The target is an NlpE-like protein from Zeaxanthinibacter.

Target sequence: MQQKYSMSPRKISSLLIAGLMILITACREKPMEQQQENAKEFPEANYCFRKIRFHPADSSRQDVLRMSLTVIGDSVVGSYNWLPFEKDARRGILRGIRKDSGLQLTYFFMQEGGYDTADLSVILRDGKAVIEGGEPSLGLSAVLEQVSCLE

Starting binder, a 68-residue minibinder: MEEKFQEKRYKIMEKFIDILAEYNPDFAEIVRELYELLKRKGKFTEEYFKFFMEILVEKLLIAISSQQ

The two are predicted to dock like this:
């Protein structure tokens, strides 16, 4: 019930509410946009993708690469995490736009106490996310399988 | 002068992260860790503030909409 933080200036709260209402209204065009929406490579939805690599000599050692995305209109937000077995993870967030040919995203991430950004593209091909971008030495490019977001 | 606006940006960021953590704690934690890292290094710029705020607002809209 603690309203200490909601005691922040009403002006800020009002601007936030107004911004939310504008966004909701912009997404309500139905008949023609629904057909055009279904034809897009990334229709509005939540998407989850995963790639598991195991150590050949020890299948209990697994490196997991996960991406999750939410597409609302042409806006995209998500996360992209590399979770190696017992090593420092790379974790980060994605923000960008949906285009006719896929997604164009800014990836902002951290690893080993540092941070960086990279531009990534994502296309959906045969139930897989094909992720490309960043300097090759960063190892950001990958192909991930689509999985259920209910894990 | 710039420090005064920066303190407001910190307060706004922290409030939104806390709110999002009630709906999507895993995502909020990633944002918090990135934010704290930038803050410690003196690199939390206005451009980063705008970037994070757009993400936080969109994730909150998603969370609120899915609670129907």
């Amino acid at each position: 019930m603690q309203q200490k933080y909601s005691m922040s200036p009403r002006k800020i709260s009002s601007l936030l509410i107004a911004g939310l209402m504008i966004l909701i209204t912009a997404c309500r065009e139905k008949p023609m946009e629904q057909q055009q929406e279904n034809a897009k490579e990334f229709p509005e939805a939540n998407y989850c993708f995963r790639k598991i690599r195991f150590h050949p000599a020890d299948s209990s050692r697994q490196d997991v690469l996960r991406m999750s995305l939410t597409v609302i209109g042409d806006s995209v937000v998500g996360s992209y995490n590399w979770l190696p077995f017992e090593k420092d993870a790379r974790r980060g967030i994605l923000r960008g736009i949906r285009k006719d040919s896929g997604l164009q995203l800014t990836y902002f991430f951290m690893q080993e106490g540092g941070y960086d950004t990279a531009d990534l593209s994502v296309i959906l091909r045969d139930g897989k996310a094909v992720i490309e971008g960043g300097e090759p030495s960063l190892g950001l490019s990958a192909v991930l399988e689509q999985v259920s977001c209910l894990e | 002068m710039e420090e005064k606006f920066q303190e407001k940006r910190y307060k706004i960021m922290e409030k939104f992260i806390d709110i999002l953590a009630e709906y999507n704690p895993d995502f909020a934690e990633i944002v918090r860790e990135l934010y704290e890292l930038l803050k410690r290094k003196g690199k939390f710029t206005e451009e980063y503030f705008k970037f994070f705020m757009e993400i936080l607002v969109e994730k909150l809209l998603i969370a609120i909409s899915s609670q129907q």

Nothing here has been measured: all structures and effects on binding are computed predictions.

## Mutant 1: I30M

Consider I30M in the binder's second helix, where isoleucine rests on target G92 and I93. It is predicted to leave binding about level with the starting design, which remains our reference. Methionine keeps those partners and reaches target S79, while binder L37 picks up target M110. A flexible hydrophobic chain apparently serves as well as a branched one.

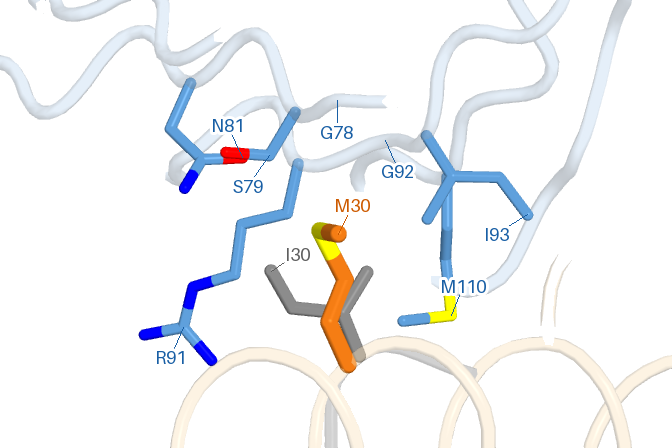
I30M near target S79, G92 and I93, with the old side chain gray, the new one orange and target residues blue. The close-ups each come from a single predicted structure, whose polar contacts are dashed; some don't hold up in repeat predictions, and the text doesn't count them.

## Mutant 2: L37H

Binder L37, further along helix 2, lies against target G113, G114 and Y115. For L37H, predicted binding is weaker than the reference's. No reliable placement emerges, so we can only infer that a polar ring fits this spot poorly.

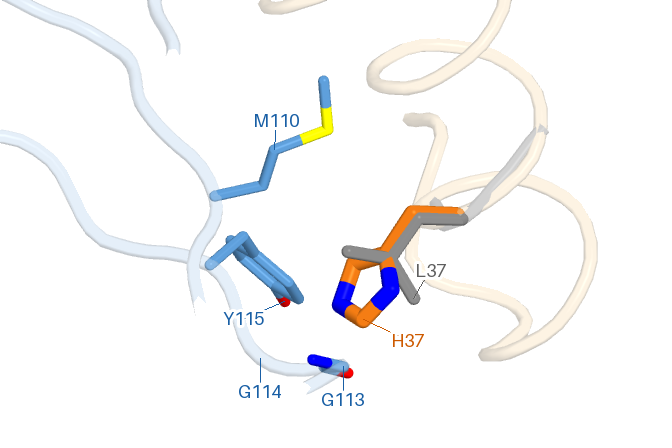
L37H overlaid on the reference pose, near target G113, G114 and Y115.

## Mutant 3: E33Q, F51Y, I55A

Binder E33 forms a salt bridge with target R91 and touches M110. In helix 3, F51 covers target I93, R95, T106 and F108, and I55 meets target V77, I93 and R95. I'd call E33Q, F51Y and I55A together a large predicted loss. The binding geometry becomes uncertain. Removing a charge, adding a hydroxyl to a packed ring and shortening a hydrophobic chain could each contribute.

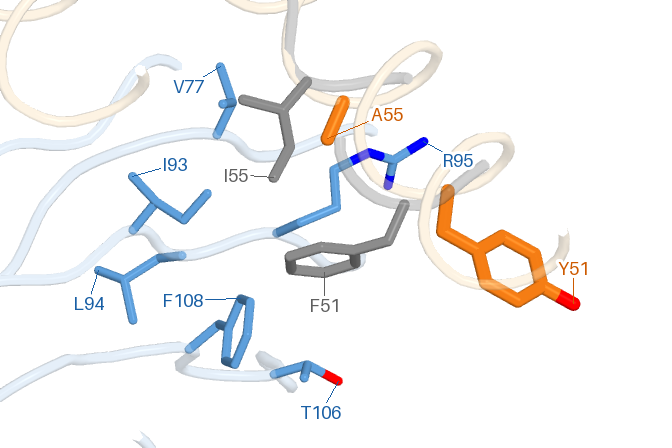
F51Y and I55A overlaid on the reference pose, near target V77, I93, R95 and F108.

## Mutant 4: L37Y, I55N, E58Q

L37Y changes the leucine beside target Y115, I55N the isoleucine over target I93, and E58Q a glutamate that touches target V77 and pairs with R95. Computed binding falls far below the reference, with no trustworthy pose. Polar asparagine on a hydrophobic patch is a plausible cause, but it is not tested alone.

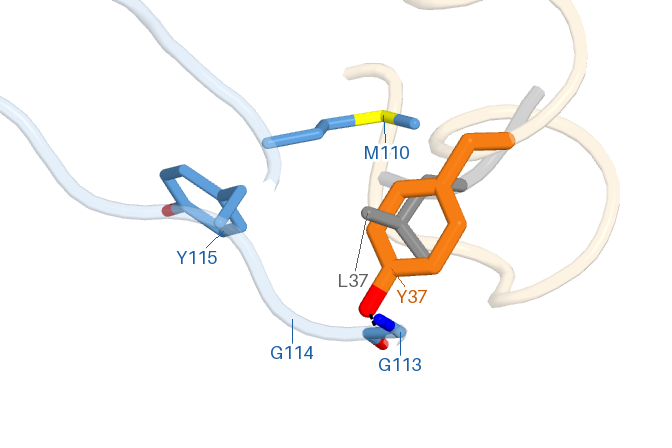
L37Y near target M110, G113, G114 and Y115.

## Mutant 5: F27M, L38I, F51L

In helix 2, binder F27 lies on target G78, S79 and I93, and L38 on target F108 and Y115. F51 spans the target strands from I93 to F108. With F27M, L38I and F51L in place, the modelled binder holds on about as well as the reference, which stays. M27 loses target S79, I38 keeps only Y115, and L51 only F108. Perhaps remaining hydrophobic matters more here than keeping every contact.

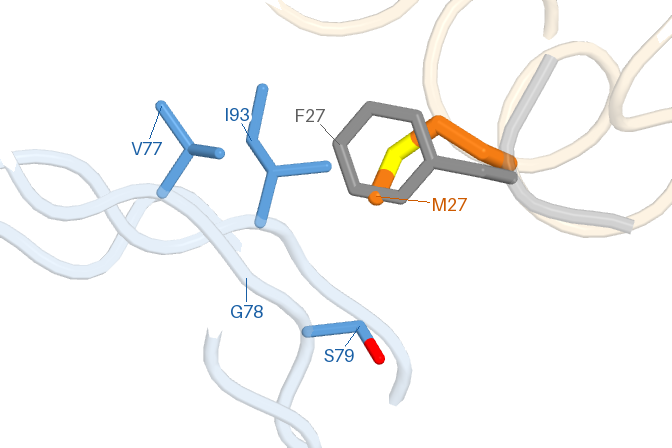
F27M near target V77, G78, S79 and I93.

## Mutant 6: I19E

Binder I19, in helix 1, has no consistent contact with the target. Predicted binding strength for I19E is higher, and this mutant becomes the reference. Glutamate makes no lasting contact either, so the interface does not explain the gain.

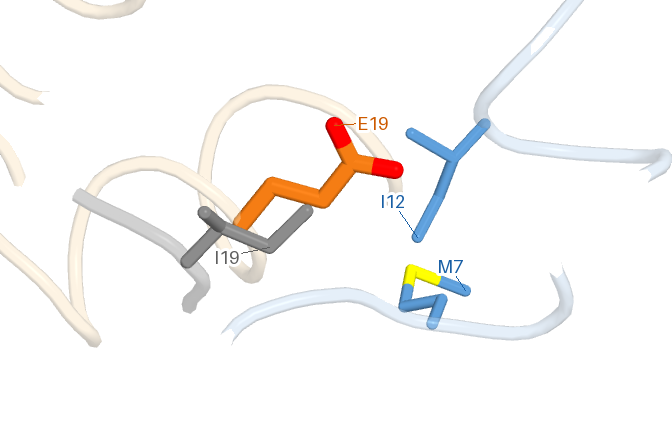
I19E with target M7 and I12.

## Mutant 7: L34I

Consider L34I, in the middle of helix 2, where leucine nestles among target I93, F108, F109 and M110. It is predicted to worsen binding greatly, leaving no dependable pose. Isoleucine is equally hydrophobic but branches nearer the backbone, so shape or its lower helix propensity may be responsible.

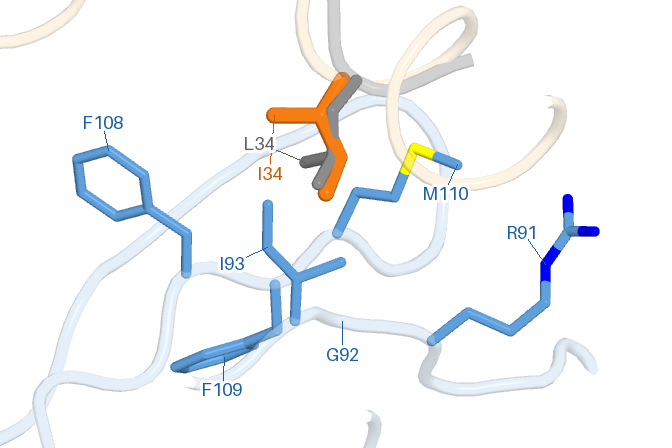
L34I near target I93, F108, F109 and M110.

## Mutant 8: F27L, E54Q, L61V

F27L replaces the ring over target G78, S79 and I93. In helix 3, E54Q neutralizes a salt-bridge partner of target R95, and L61V alters a residue with no regular target contact. This mutant's modelled binding is much weaker than the reference's, and its position is unresolved. The missing charge could matter, though the other substitutions may share the blame.

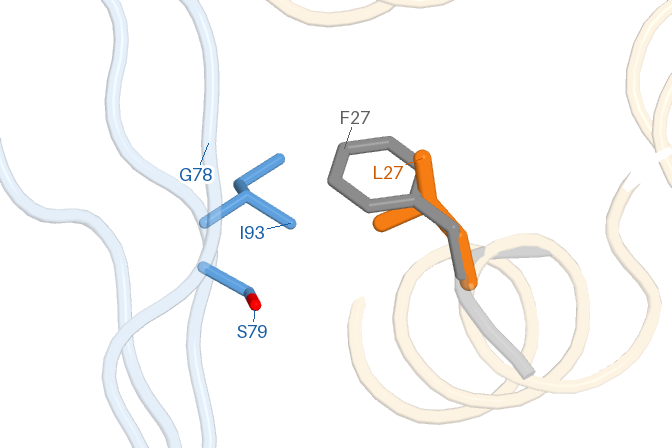
F27L overlaid on the reference pose, near target G78, S79 and I93.

## Mutant 9: F27Y, E33Y, V57A

F27Y adds a hydroxyl to that same ring, E33Y replaces the partner of target R91, and V57A trims a helix 3 residue that makes no steady target contact. I'd call the combination a heavy loss in predicted binding. No convincing complex forms. Crowding near target G78 or loss of the ion pair might explain it.

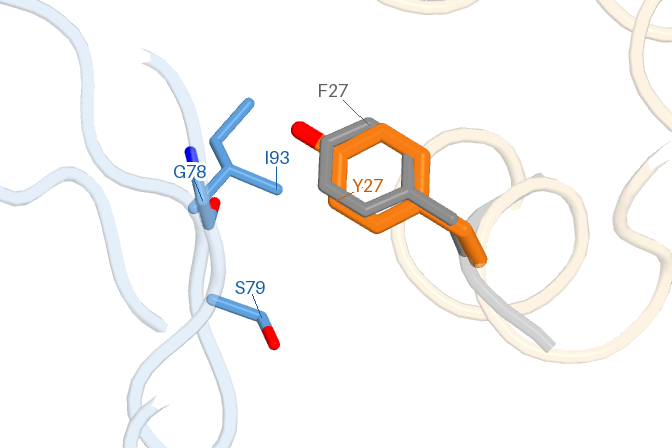
F27Y overlaid on the reference pose, near target G78, S79 and I93.

## Mutant 10: E54D

E54D shortens the binder's salt-bridge partner for target R95 while keeping its charge. Computed binding is far poorer than the reference's, with no reliable pose. In this background, the shorter reach or aspartate's weaker preference for helices may be costly.

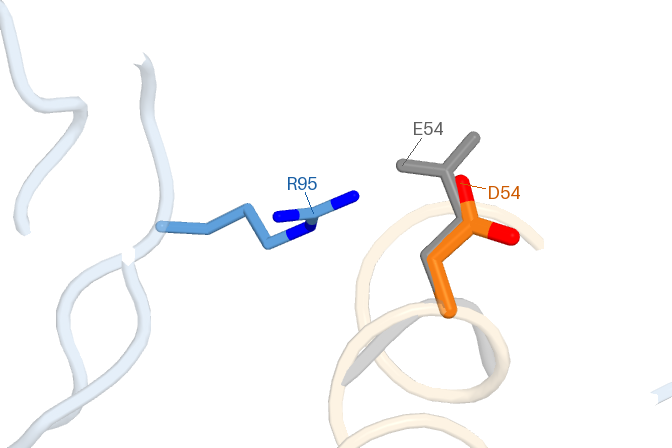
E54D overlaid on the reference pose, near target R95.

## Mutant 11: F52M

Binder F52, in helix 3, bridges target I93 and F108. With F52M in place, the binder is expected to bind much less well. Methionine retains F108 but misses I93, and binder I30 also loses target I93. The broad, rigid ring probably supports the packing around it.

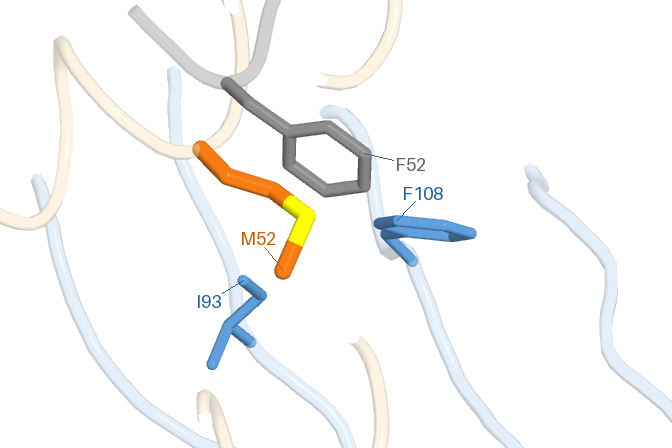
F52M near target I93 and F108.

## Mutant 12: F27Y, L34R, L60F

F27Y returns to the site over target G78, L34R changes the leucine among target I93, F108 and M110, and L60F enlarges a helix 3 residue without persistent target contacts. Predicted binding strength is far lower, and the placement is uncertain. A charge in hydrophobic surroundings makes binder R34 a suspect, although F27Y has accompanied a large loss before.

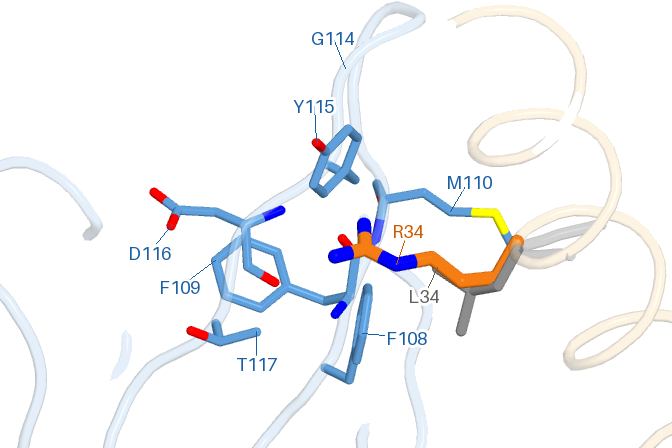
L34R overlaid on the reference pose, near target F108, M110, Y115 and D116.

## Mutant 13: K15D, Y23T, I30M

Consider K15D and Y23T, at helix 1 positions with no stable target contact, together with I30M over target G92 and I93. Predicted binding worsens sharply. The new helix 1 residues still make no steady contact, and M30 touches target S79 and I93. Binder L37 gains target M110, but E33 loses its bridge to target R91. Since I30M alone was neutral in the starting design, the helix 1 substitutions may be disturbing the binder's fold.

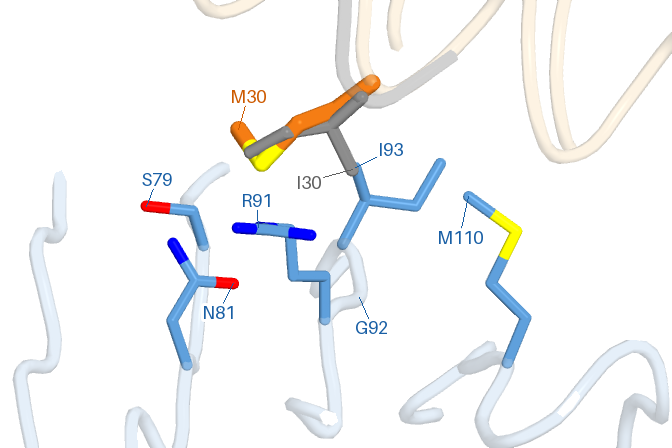
I30M near target S79, R91, G92 and I93.

## Mutant 14: K43Q

Binder K43, in the loop between helices 2 and 3, leans on target Y115. For K43Q, modelled binding is stronger, making it the new reference. Glutamine keeps the packing and adds a hydrogen bond to Y115. Its neutral amide, able to donate or accept, may suit the tyrosine better.

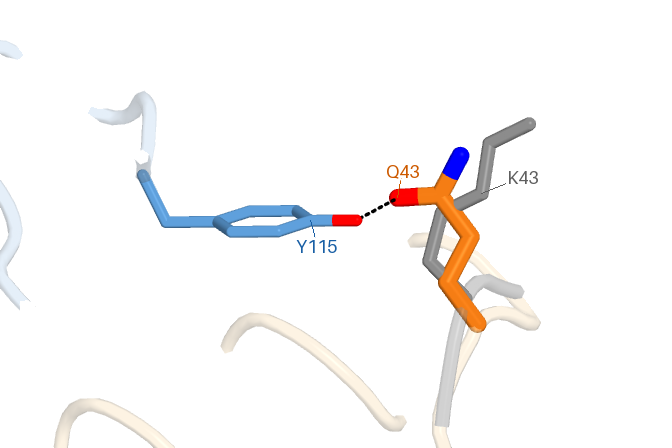
K43Q beside target Y115.

## Mutant 15: I30L, L37G, E58T

Binder I30 touches target G92 and I93, and L37 covers target G113 to Y115. E58 now touches target V77 and hydrogen-bonds to S75. I'd call I30L, L37G and E58T together a predicted win, and all enter the reference.

L30 adds target R91, G37 only grazes Y115, and T58 keeps V77 but not S75. Binder L34 gains target G92 and Y115, and K41 hydrogen-bonds to the backbone of target G113. Meanwhile, binder V31 leaves target I93, and Q43 lets go of target Y115. Less bulk at 37 may let the helix settle differently, consistent with the poor showing of histidine and tyrosine there, but no substitution can be credited alone.

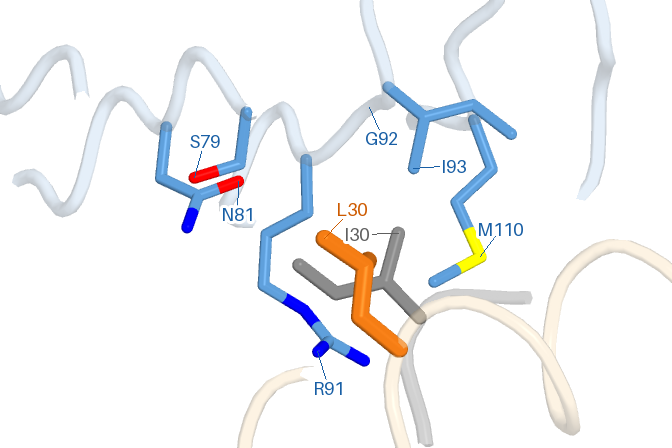
I30L near target R91, G92 and I93.

## Mutant 16: I55V

I55V trims the binder side chain over target V77, I93 and R95. Computed binding is about level with the reference, which keeps isoleucine. Valine reaches the same partners, suggesting that a slightly smaller branched hydrophobe is enough.

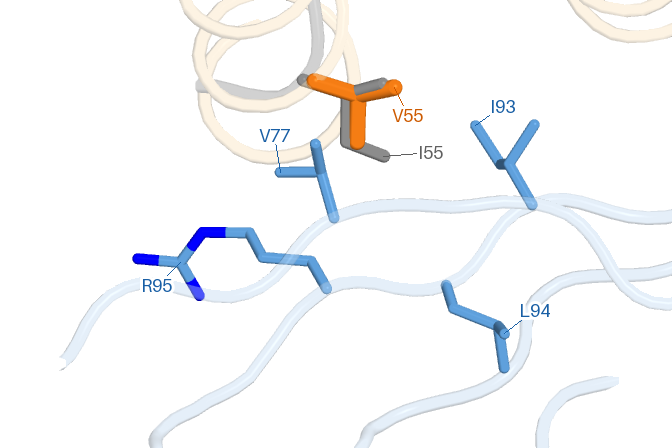
I55V near target V77, I93 and R95.

## Mutant 17: L34I

Binder L34 now touches target G92, I93, F108, F109, M110 and Y115. With L34I in this background, the binder is predicted to bind far worse. Isoleucine loses only F109, so the contacts hardly explain the size of the drop. The repeated result suggests that branching next to the backbone is unwelcome here.

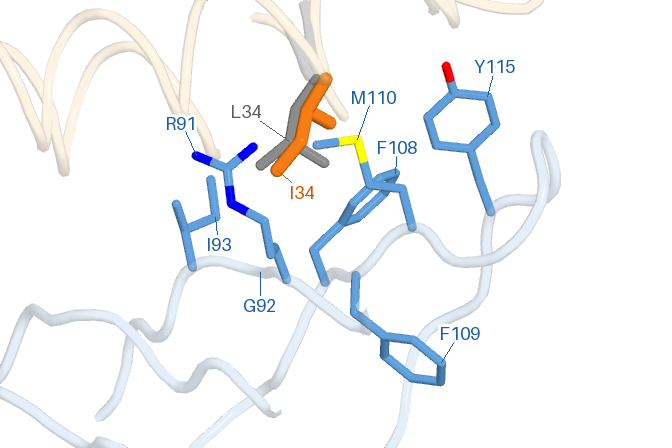
L34I near target I93, F108, F109, M110 and Y115.

## Mutant 18: N24D, Y48I, E54D

N24D changes a loop residue with no steady target contact, Y48I a helix 3 ring on target F108, and E54D the partner of target R95. Predicted binding strength is higher, and all three are carried forward.

D24 still makes no steady contact, I48 touches both F108 and Y115, and D54 keeps the salt bridge. Binder K41 and Q43 gain packing against target G113 and Y115, respectively, while binder L30, E33 and L34 lose target G92, M110 and F108, in that order. Better packing around Y115 may help, though nothing isolates it. E54D was very costly alone in an earlier reference, so its effect seems to depend on context.

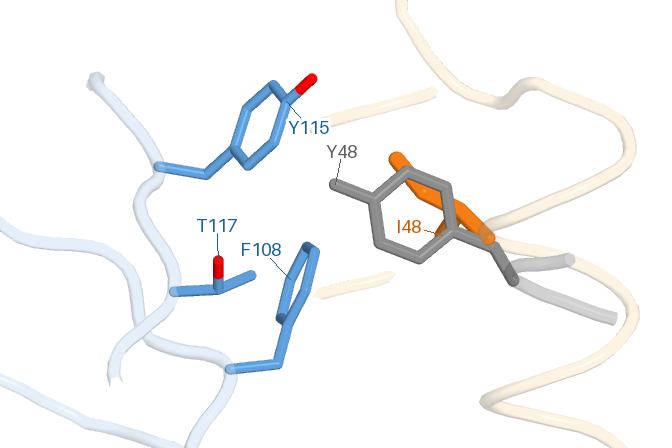
Y48I near target F108, Y115 and T117.

## Mutant 19: L34Y

Consider L34Y, where the binder's leucine now rests on target G92, I93 and M110. It is predicted to weaken binding and is not kept. Tyrosine abandons G92 and I93, touching target F108, F109, M110 and Y115 and hydrogen-bonding to the backbone of D116. Nearby contacts shuffle too, with binder L38 losing target F108 and K41 its packing on target G113. The new hydrogen bond apparently cannot repay the loss of leucine's fit.

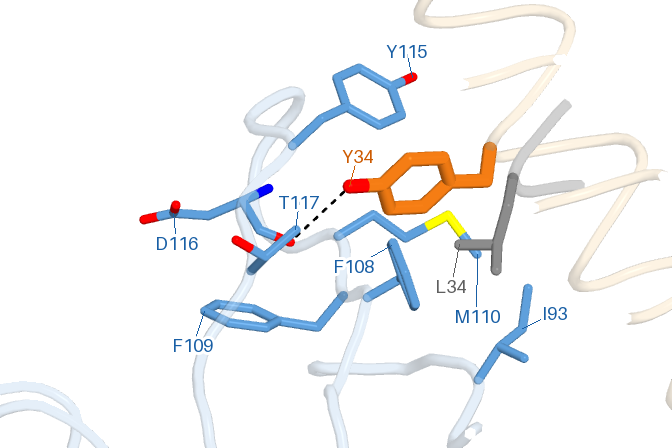
L34Y near target I93, F108, M110, Y115 and D116.

## What the predictions favor

The best design is mutant 18, carrying I19E, N24D, I30L, L37G, K43Q, Y48I, E54D and E58T. It has a confidently modelled interface and is predicted to bind far better than the start.

Final sequence: MEEKFQEKRYKIMEKFIDELAEYDPDFAELVRELYEGLKRKGQFTEEIFKFFMDILVTKLLIAISSQQ

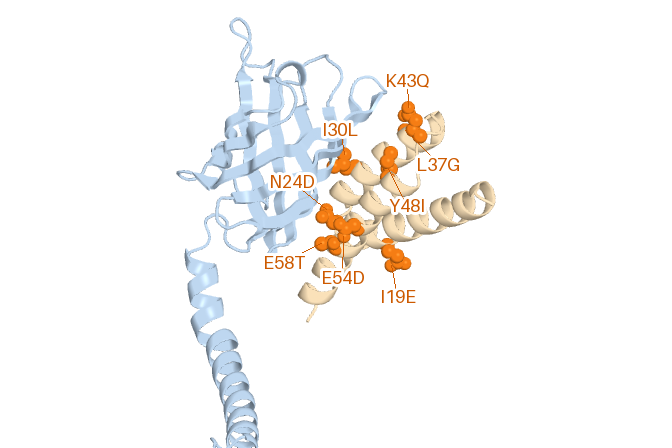
The final complex, with the target pale blue, the binder pale orange and side chains that differ from the start as orange spheres.

The predictions favor hydrophobic side chains from helices 2 and 3 laid across the target's strands, centered on I93 and F108. Binder L34 and F52 are the clearest requirements: keep leucine's shape at 34 and the aromatic ring at 52. Binder positions 27, 30, 38, 48, 51 and 55 accept some hydrophobic alternatives, several of them tested only in combination. Binder T58, K59 and I62 extend the interface over target V77, T70 and I72.

At the edges, the favored design has an acid at binder position 54 facing target R95, with the best length depending on context. It leaves room at 37, uses K41 to reach the backbone of target G113, and places glutamine at 43 beside target Y115.

The predictions argue against isoleucine or tyrosine at binder position 34, methionine at 52 and histidine at 37. Combinations containing arginine at 34, tyrosine at 27, or alanine or asparagine at 55 also fare badly, though individual blame is uncertain. Helix 1 deserves care too, since substitutions there can shift predicted binding without making any steady target contact.